Biochemist: The binder covers a largely helical surface of an NYN domain-containing protein from a Candidatus Aminicenantes bacterium, along with an extended stretch near its C-terminus.

The target is: MPYLIDGNNLIGSVSDFSQHDPRSRRDLLGQLWLFQRTTRSRLAVVFDGPDDPELMAECRQWPKFELYFARPGEKADEVLLALIQKSKQPGTIILVTSDRELQAKGRLKGVKLLTSQEFARRLKKILKEKRKARELYKPRFAASPLETKIWLETLTKK

The starting minibinder is: GRSERLEILFERLGLSPDSVEDLVAAMEFLFELLENYAKENPDVARRRPGLFRRVQDRIDAFSSYADVDNVDFLAAAIERVLDDFDEIVNP

Folding the sequences together gives this model.
Amino acid sequence: MPYLIDGNNLIGSVSDFSQHDPRSRRDLLGQLWLFQRTTRSRLAVVFDGPDDPELMAECRQWPKFELYFARPGEKADEVLLALIQKSKQPGTIILVTSDRELQAKGRLKGVKLLTSQEFARRLKKILKEKRKARELYKPRFAASPLETKIWLETLTKK
Amino acid sequence: GRSERLEILFERLGLSPDSVEDLVAAMEFLFELLENYAKENPDVARRRPGLFRRVQDRIDAFSSYADVDNVDFLAAAIERVLDDFDEIVNP
């Protein structure tokens, strides 16, 4: 089933950081890519503009993953609704947003709905499972507390 | 180019930054360094809890980049984690 994600709304539900921090969008996209790889679902993510050519270039390499930015004078809601309108099977779309007006418009077009909070809980569950699996894996390299101090003195600028 | 820090990391571990397997091993090592640092410096997590969680989440998501089999993406992700270490250690 394809997920269609209101990117700016989702950032507000998952991040302790400002949605204006460019690192927040990149971090979210990395987590969404993990979600795609785990569920094998098709994803499309829409942000308000301006576009970010570096992020677009990175995500272009990700199969079944699409990234859209609204054009100047356009809002992300308009891009989301246009993507729904193009679908021949809107009942297979899961629109991810907590914006009530967008939910109402999407429901009228026949999509399934998921709030950003509900999606964020699913995303956190996947991240937690990956962390648990990694913690059970014996790493190829280890460091004592003293070795850690020496490594960090080497790897940080100050 | 690749930073001097990344070159030192791979040189000292005896790893190649052109190997996906070695890039994954290097990231797993950075995760161990972060965990050890947090155990020895609990005040840091209390001072910057959002930064710490962001770094952990980035490391947890790293495996999704390895599926693309792109050494440049993996190396760039490692560079971003090294930048986060700067913020954690030298706030």
């Amino acid at each position: 089933m394809p997920y269609l994600i209101d990117g700016n709304n989702l950032i507000g539900s998952v991040s302790d950081f400002s949605q204006h921090d460019p690192r927040s969008r990149r971090d979210l996209l990395g987590q969404l890519w993990l979600f795609q790889r785990t569920t094998r679902s098709r994803l499309a993510v829409v942000f308000d503009g301006p576009d970010d050519p570096e992020l677009m270039a990175e995500c272009r390499q990700w199969p079944k993953f699409e990234l859209y930015f609204a054009r100047p004078g356009e809002k992300a809601d308009e891009v989301l609704l246009a993507l729904i309108q193009k679908s021949k099977q809107p009942g297979t779309i899961i629109l991810v947003t907590s914006d009530r007006e967008l939910q109402a418009k999407g429901r009228l077009k026949g999509v399934k709905l998921l709030t950003s909070q509900e999606f964020a809980r699913r995303l956190k569950k996947i991240l937690k499972e990956k962390r648990k699996a990694r913690e059970l894996y014996k790493p190829r390299f280890a460091a004592s507390p003293l070795e850690t101090k020496i490594w960090l003195e080497t790897l940080t600028k100050k | 180019g690749r930073s001097e820090r990344l070159e030192i990391l791979f040189e000292r571990l005896g790893l190649s930054p052109d190997s996906v397997e070695d890039l994954v091993a290097a990231m797993e090592f950075l995760f161990e360094l972060l965990e050890n640092y947090a155990k020895e410096n609990p005040d840091v997590a209390r001072r910057r809890p959002g930064l710490f969680r962001r770094v952990q989440d980035r490391i947890d998501a790293f495996s999704s980049y390895a599926d693309v089999d792109n050494v440049d993406f993996l190396a760039a992700a490692i560079e971003r984690v090294l930048d986060d270490f700067d913020e954690i250690v030298n706030p």

Structural biologist: All structures and outcomes here are computed, not measured. Each mutant is built on the best design so far, the working design, and compared with it.

Biochemist: Should D60E+Y65E bind worse than the starting design?

Structural biologist: Yes, far worse, by prediction. In the binder's fourth helix, Asp60 forms salt bridges with target Arg131 and Arg134, while Tyr65 packs against target Gly30, Trp33 and Trp62. The mutant has no reliable pose, and blame cannot be divided between the substitutions.

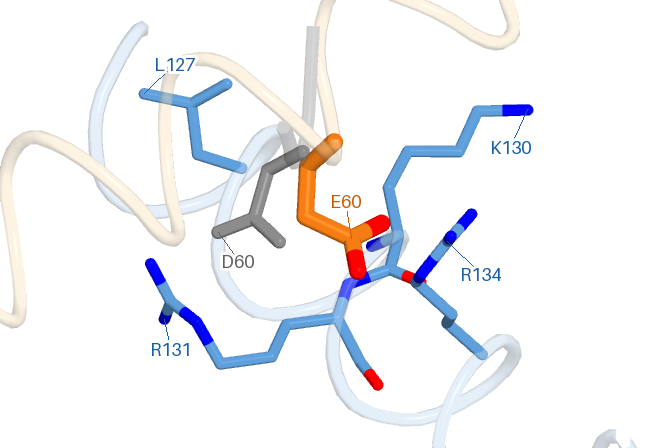
D60E near target Arg131 and Arg134, with the old side chain gray, the new one orange and target residues blue. The close-ups each come from a single predicted structure, whose polar contacts are dashed; the text counts only contacts that most of the models share.

Biochemist: My colleague thinks R5S+S64A binds more poorly. Is that true?

Structural biologist: No, it is predicted to bind more strongly. In the first helix, Ser5 keeps arginine's contact with target Leu155 and adds a hydrogen bond to its backbone. Ala64 retains serine's contacts with target Trp33 and Leu34 and also meets Arg37. Either could be responsible, and both enter the working design.

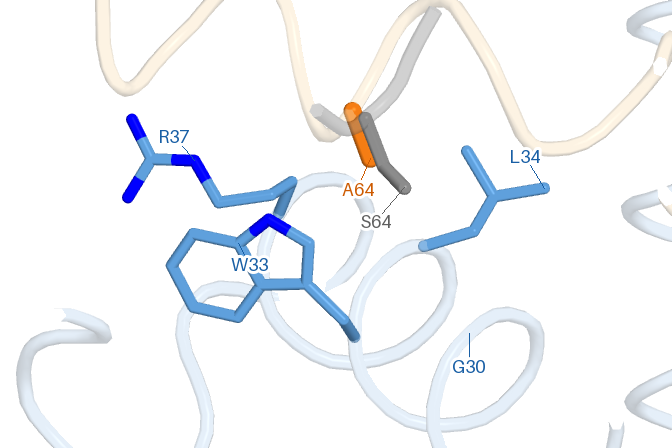
S64A beside target Trp33, Leu34 and Arg37.

Biochemist: How would S5K+A64P change engagement with the target?

Structural biologist: It greatly weakens predicted engagement. Lys5 touches target Leu155 and Thr156 but lacks serine's hydrogen bond. Pro64 loses alanine's packing and its backbone hydrogen bond to target Trp33. Proline may distort the helix, though its effect is not isolated.

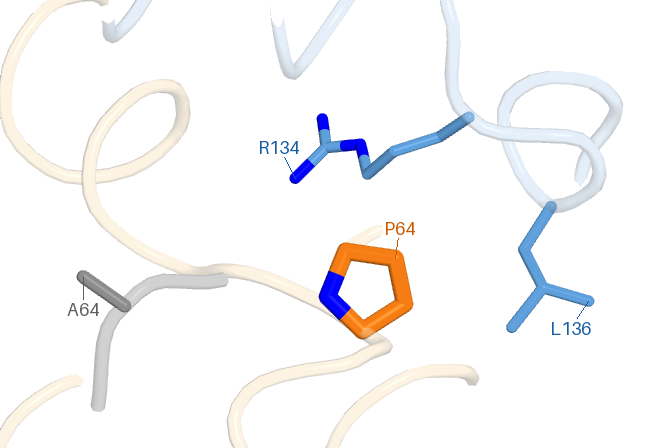
A64P with target Arg134 and Leu136, the old binder superposed on the new pose.

Biochemist: Should R54G bind worse?

Structural biologist: Yes, worse in the model. Binder Arg54, in the fourth helix, packs against target Phe17 and Arg23 and forms salt bridges with Asp21 and Asp27. Glycine keeps none of this and may also loosen the helix.

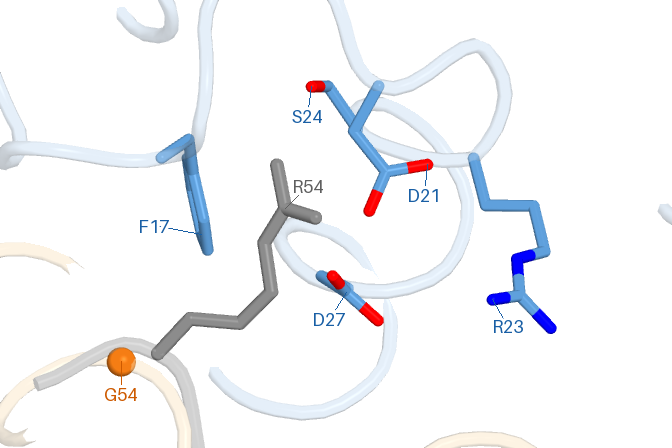
R54G near target Phe17, Asp21, Arg23 and Asp27.

Biochemist: Is D60E alone a poorer binder?

Structural biologist: Yes, predicted to be far poorer. Glu60 keeps the salt bridge to target Arg131 but loses the one to Arg134, and binder Phe31 and Arg54 shed contacts too. The longer acid may fit badly, but the contacts hardly explain so large a drop.

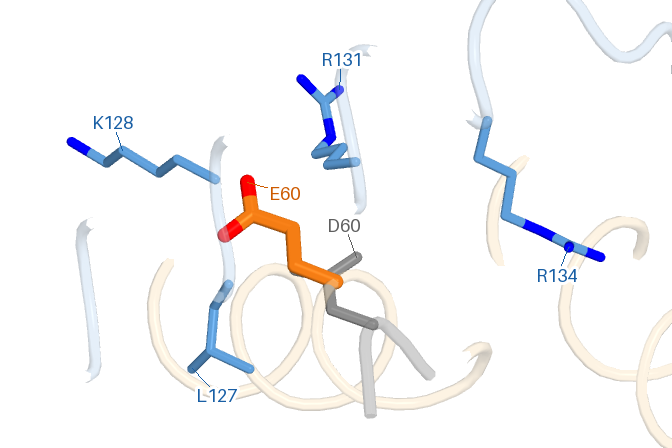
D60E alongside target Leu127, Arg131 and Arg134.

Biochemist: What does D60L do to engagement?

Structural biologist: It strengthens computed engagement and joins the working design. Leucine gives up aspartate's salt bridges and packs against target Lys130 and Arg131, while binder Glu28 and Glu32 pick up polar contacts with Arg134. Those bridges are evidently dispensable. Lysine and arginine have long hydrocarbon stems, which probably suit a nonpolar neighbor.

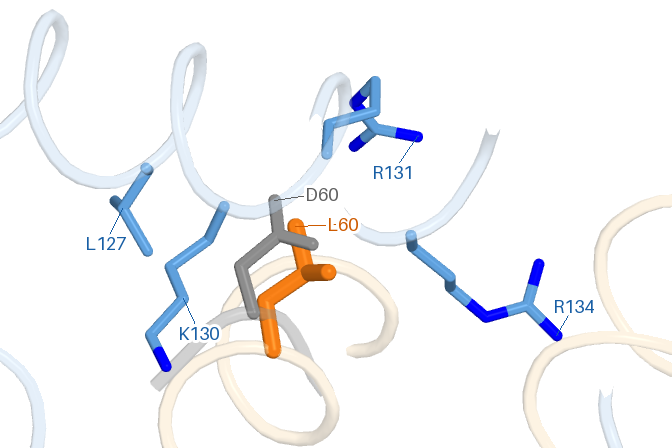
D60L alongside target Lys130, Arg131 and Arg134.

Biochemist: Would A76R bind worse?

Structural biologist: No, it should bind about the same, so it is not kept. Ala76, in the binder's fifth helix, makes no lasting target contact, and arginine only grazes target Glu58. An opposite charge nearby seems insufficient without a settled pairing.

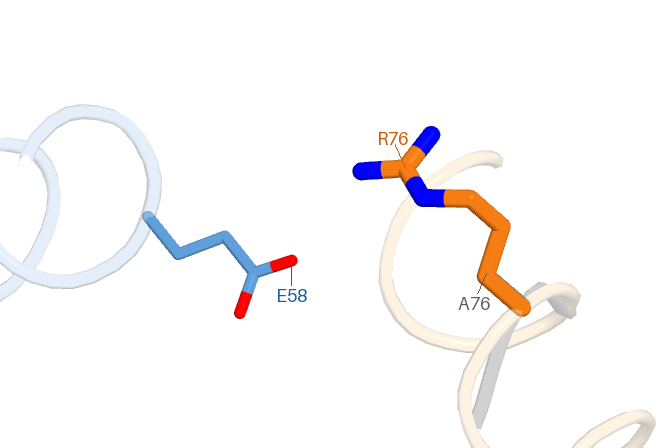
A76R near target Glu58.

Biochemist: Is my colleague right that E32S+E40A binds less well?

Structural biologist: Yes, according to the prediction. In the binder's second helix, Ser32 only brushes target Arg134, where glutamate makes a salt bridge, and Ala40 loses glutamate's packing on target Pro145. Shorter side chains seem to lack the reach, although either loss could dominate.

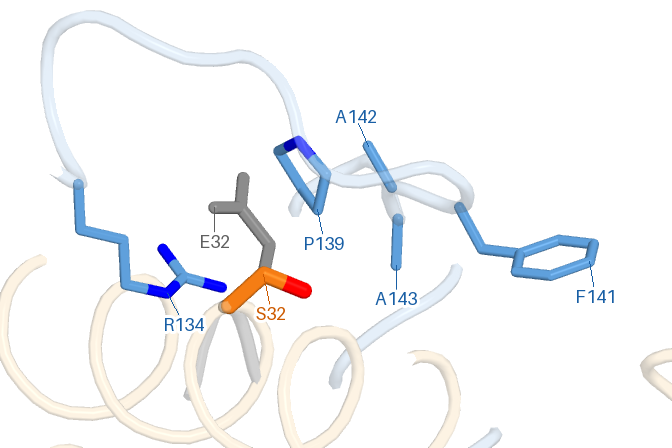
E32S near target Arg134, Phe141, Ala142 and Ala143.

Biochemist: How would V89Y affect engagement?

Structural biologist: Predicted engagement is essentially unchanged, and valine stays. At the end of the binder's fifth helix, both residues pack on target Leu152 and Thr156. Tyrosine also reaches Glu153, but binder Leu33 loses target Leu152, so the extra bulk may merely trade contacts.

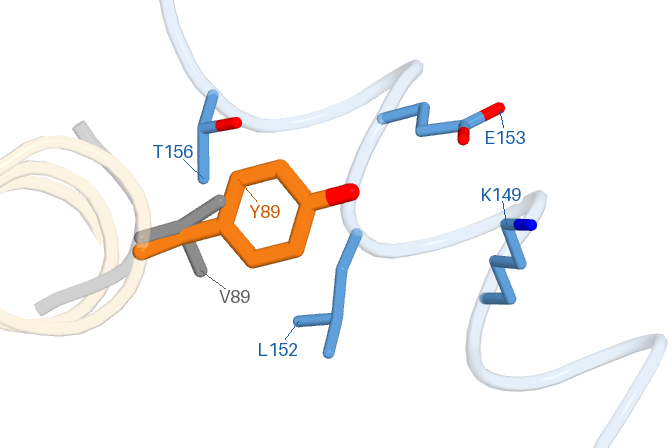
V89Y beside target Leu152, Glu153 and Thr156.

Biochemist: Should A61V bind worse?

Structural biologist: No, it should bind better, and it is carried forward. In the fourth helix, alanine touches target Leu34, whereas valine packs on Gly30 and Gln31. Glycine leaves room on a helix surface, which the branched side chain plausibly fills. Binder Arg58 also gains packing on target Asp27.

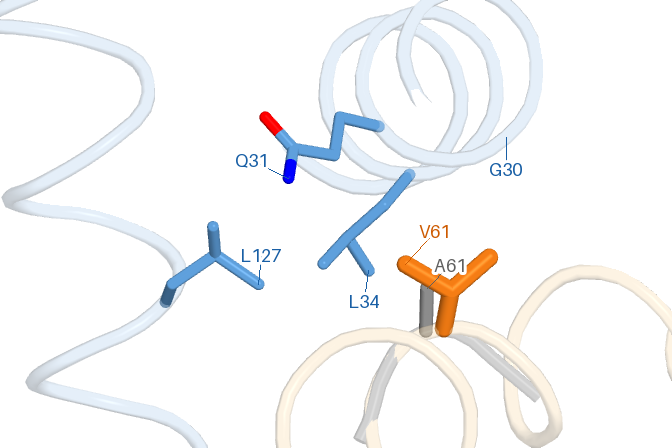
A61V near target Gly30, Gln31 and Leu34.

Biochemist: Is it true that E40D binds more poorly?

Structural biologist: No, predicted binding is comparable, and glutamate stays. The shorter aspartate scarcely reaches target Pro145, on which glutamate packs, so that contact seems to matter little.

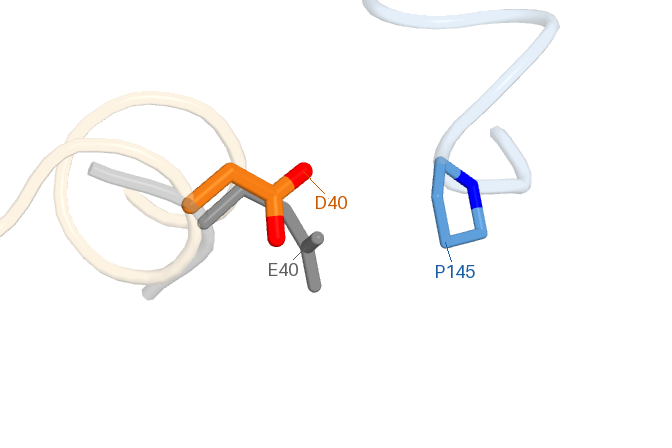
E40D near target Pro145.

Biochemist: How would E87D change engagement?

Structural biologist: It leaves modelled engagement about the same and is not adopted. Glu87, in the binder's fifth helix, forms a salt bridge with target Arg23, while aspartate makes no persistent contact. Exposed ion pairs often contribute little, which may apply here.

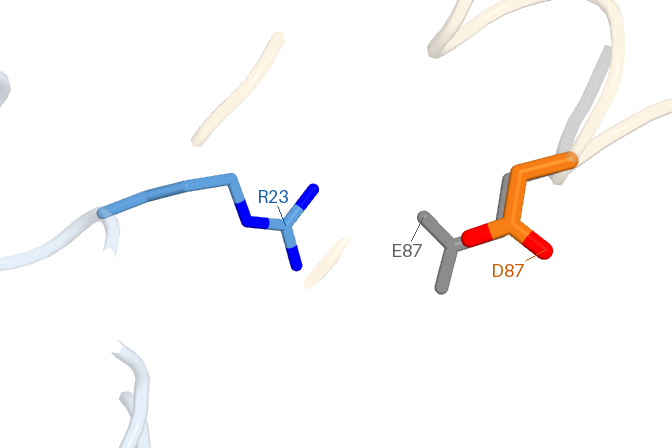
E87D near target Arg23.

Biochemist: Would D57A bind worse than the working design?

Structural biologist: No, about the same in the model, so aspartate remains. Both residues pack on target Leu127 from the fourth helix, suggesting that the charge adds little. Binder Leu60 also gains contact with target Leu127, with no net benefit.

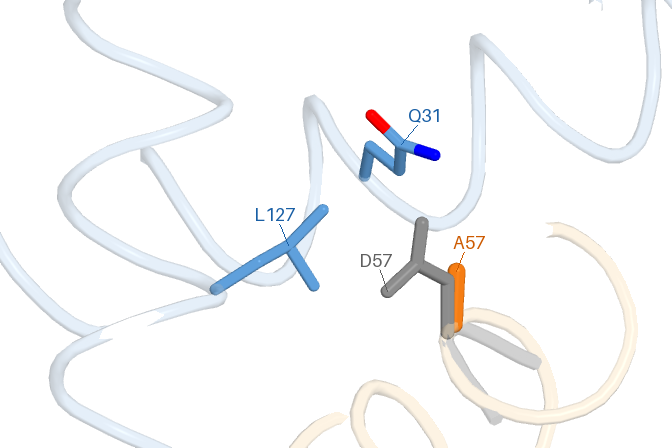
D57A beside target Gln31 and Leu127.

Biochemist: My colleague expects R12G+A76R to bind more poorly. Do you?

Structural biologist: No, predicted binding is comparable, and neither is kept. Binder Arg12, in the first helix, lies against target Trp151, which glycine hardly touches. Arg76, like alanine, finds no steady partner. Binder Leu9, Leu13, Phe29 and Leu33 still cover that tryptophan, perhaps explaining the tolerance.

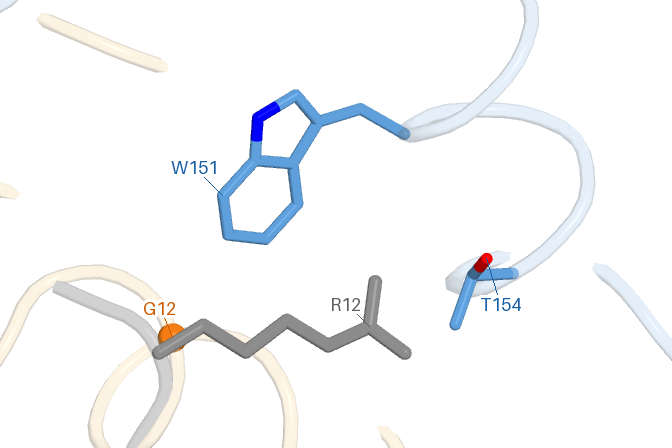
R12G near target Trp151 and Thr154.

Biochemist: What does N70L do to engagement?

Structural biologist: It sharply weakens predicted engagement. Asn70, in the loop before the binder's fifth helix, hydrogen-bonds to target Gln61. Leucine cannot, and only skims Gln61 and Trp62. Binder Tyr65 and Val68 also lose packing, so asparagine may hold this whole corner in place.

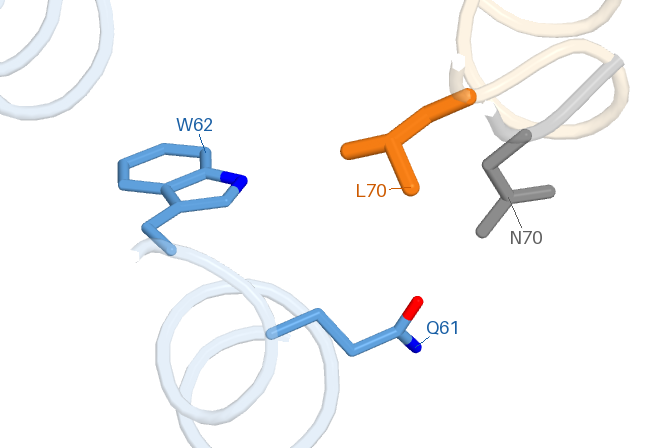
N70L beside target Gln61 and Trp62.

Biochemist: Should L30A bind worse?

Structural biologist: Yes, it is predicted to be worse. Leu30, in the binder's second helix, only grazes target Leu155, and alanine loses even that. Binder Leu82 also loses target Leu155, so Leu30 may work indirectly, supporting the residues that meet the target.

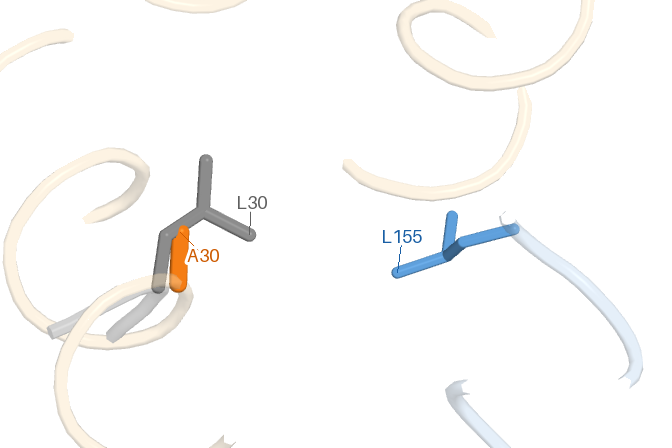
L30A near target Leu155.

Biochemist: Which design comes out best, then?

Structural biologist: The one carrying R5S+D60L+A61V+S64A, which has a confidently modelled interface and is predicted to bind far better than the start.

Its sequence is: GRSESLEILFERLGLSPDSVEDLVAAMEFLFELLENYAKENPDVARRRPGLFRRVQDRILVFSAYADVDNVDFLAAAIERVLDDFDEIVNP

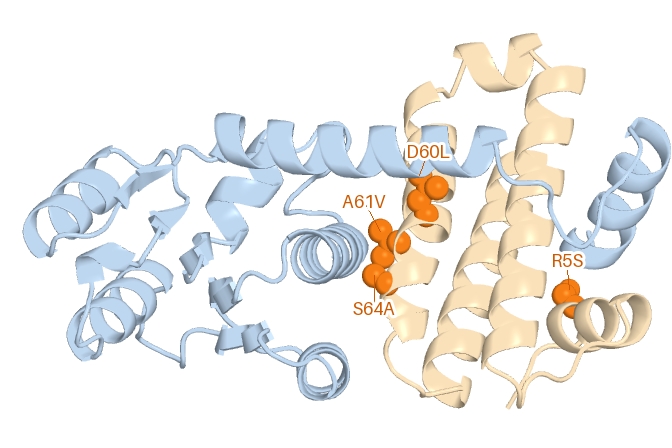
The final complex, with the target pale blue, the binder pale orange and side chains that differ from the start as orange spheres.

Biochemist: What does this target want from a binder?

Structural biologist: The predictions favor close nonpolar packing from the fourth helix: Leu60 against target Lys130 and Arg131, Val61 over target Gly30, and Ala64 and Tyr65 against target Trp33. They favor a hydrogen-bonding Asn70 facing target Gln61, a long basic Arg54 near the target's acidic residues, and probably Glu32. Around target Trp151, Leu152 and Leu155, the models place hydrophobic side chains, including binder Leu9, Phe29, Leu33 and Leu82, apparently supported by Leu30. Ser5 and Ala64 are favored only as a pair.

Binder positions 12, 40, 57, 76, 87 and 89 tolerate the substitutions tried. The predictions argue against glutamate at 60, glycine at 54, leucine at 70, alanine at 30 and probably proline at 64.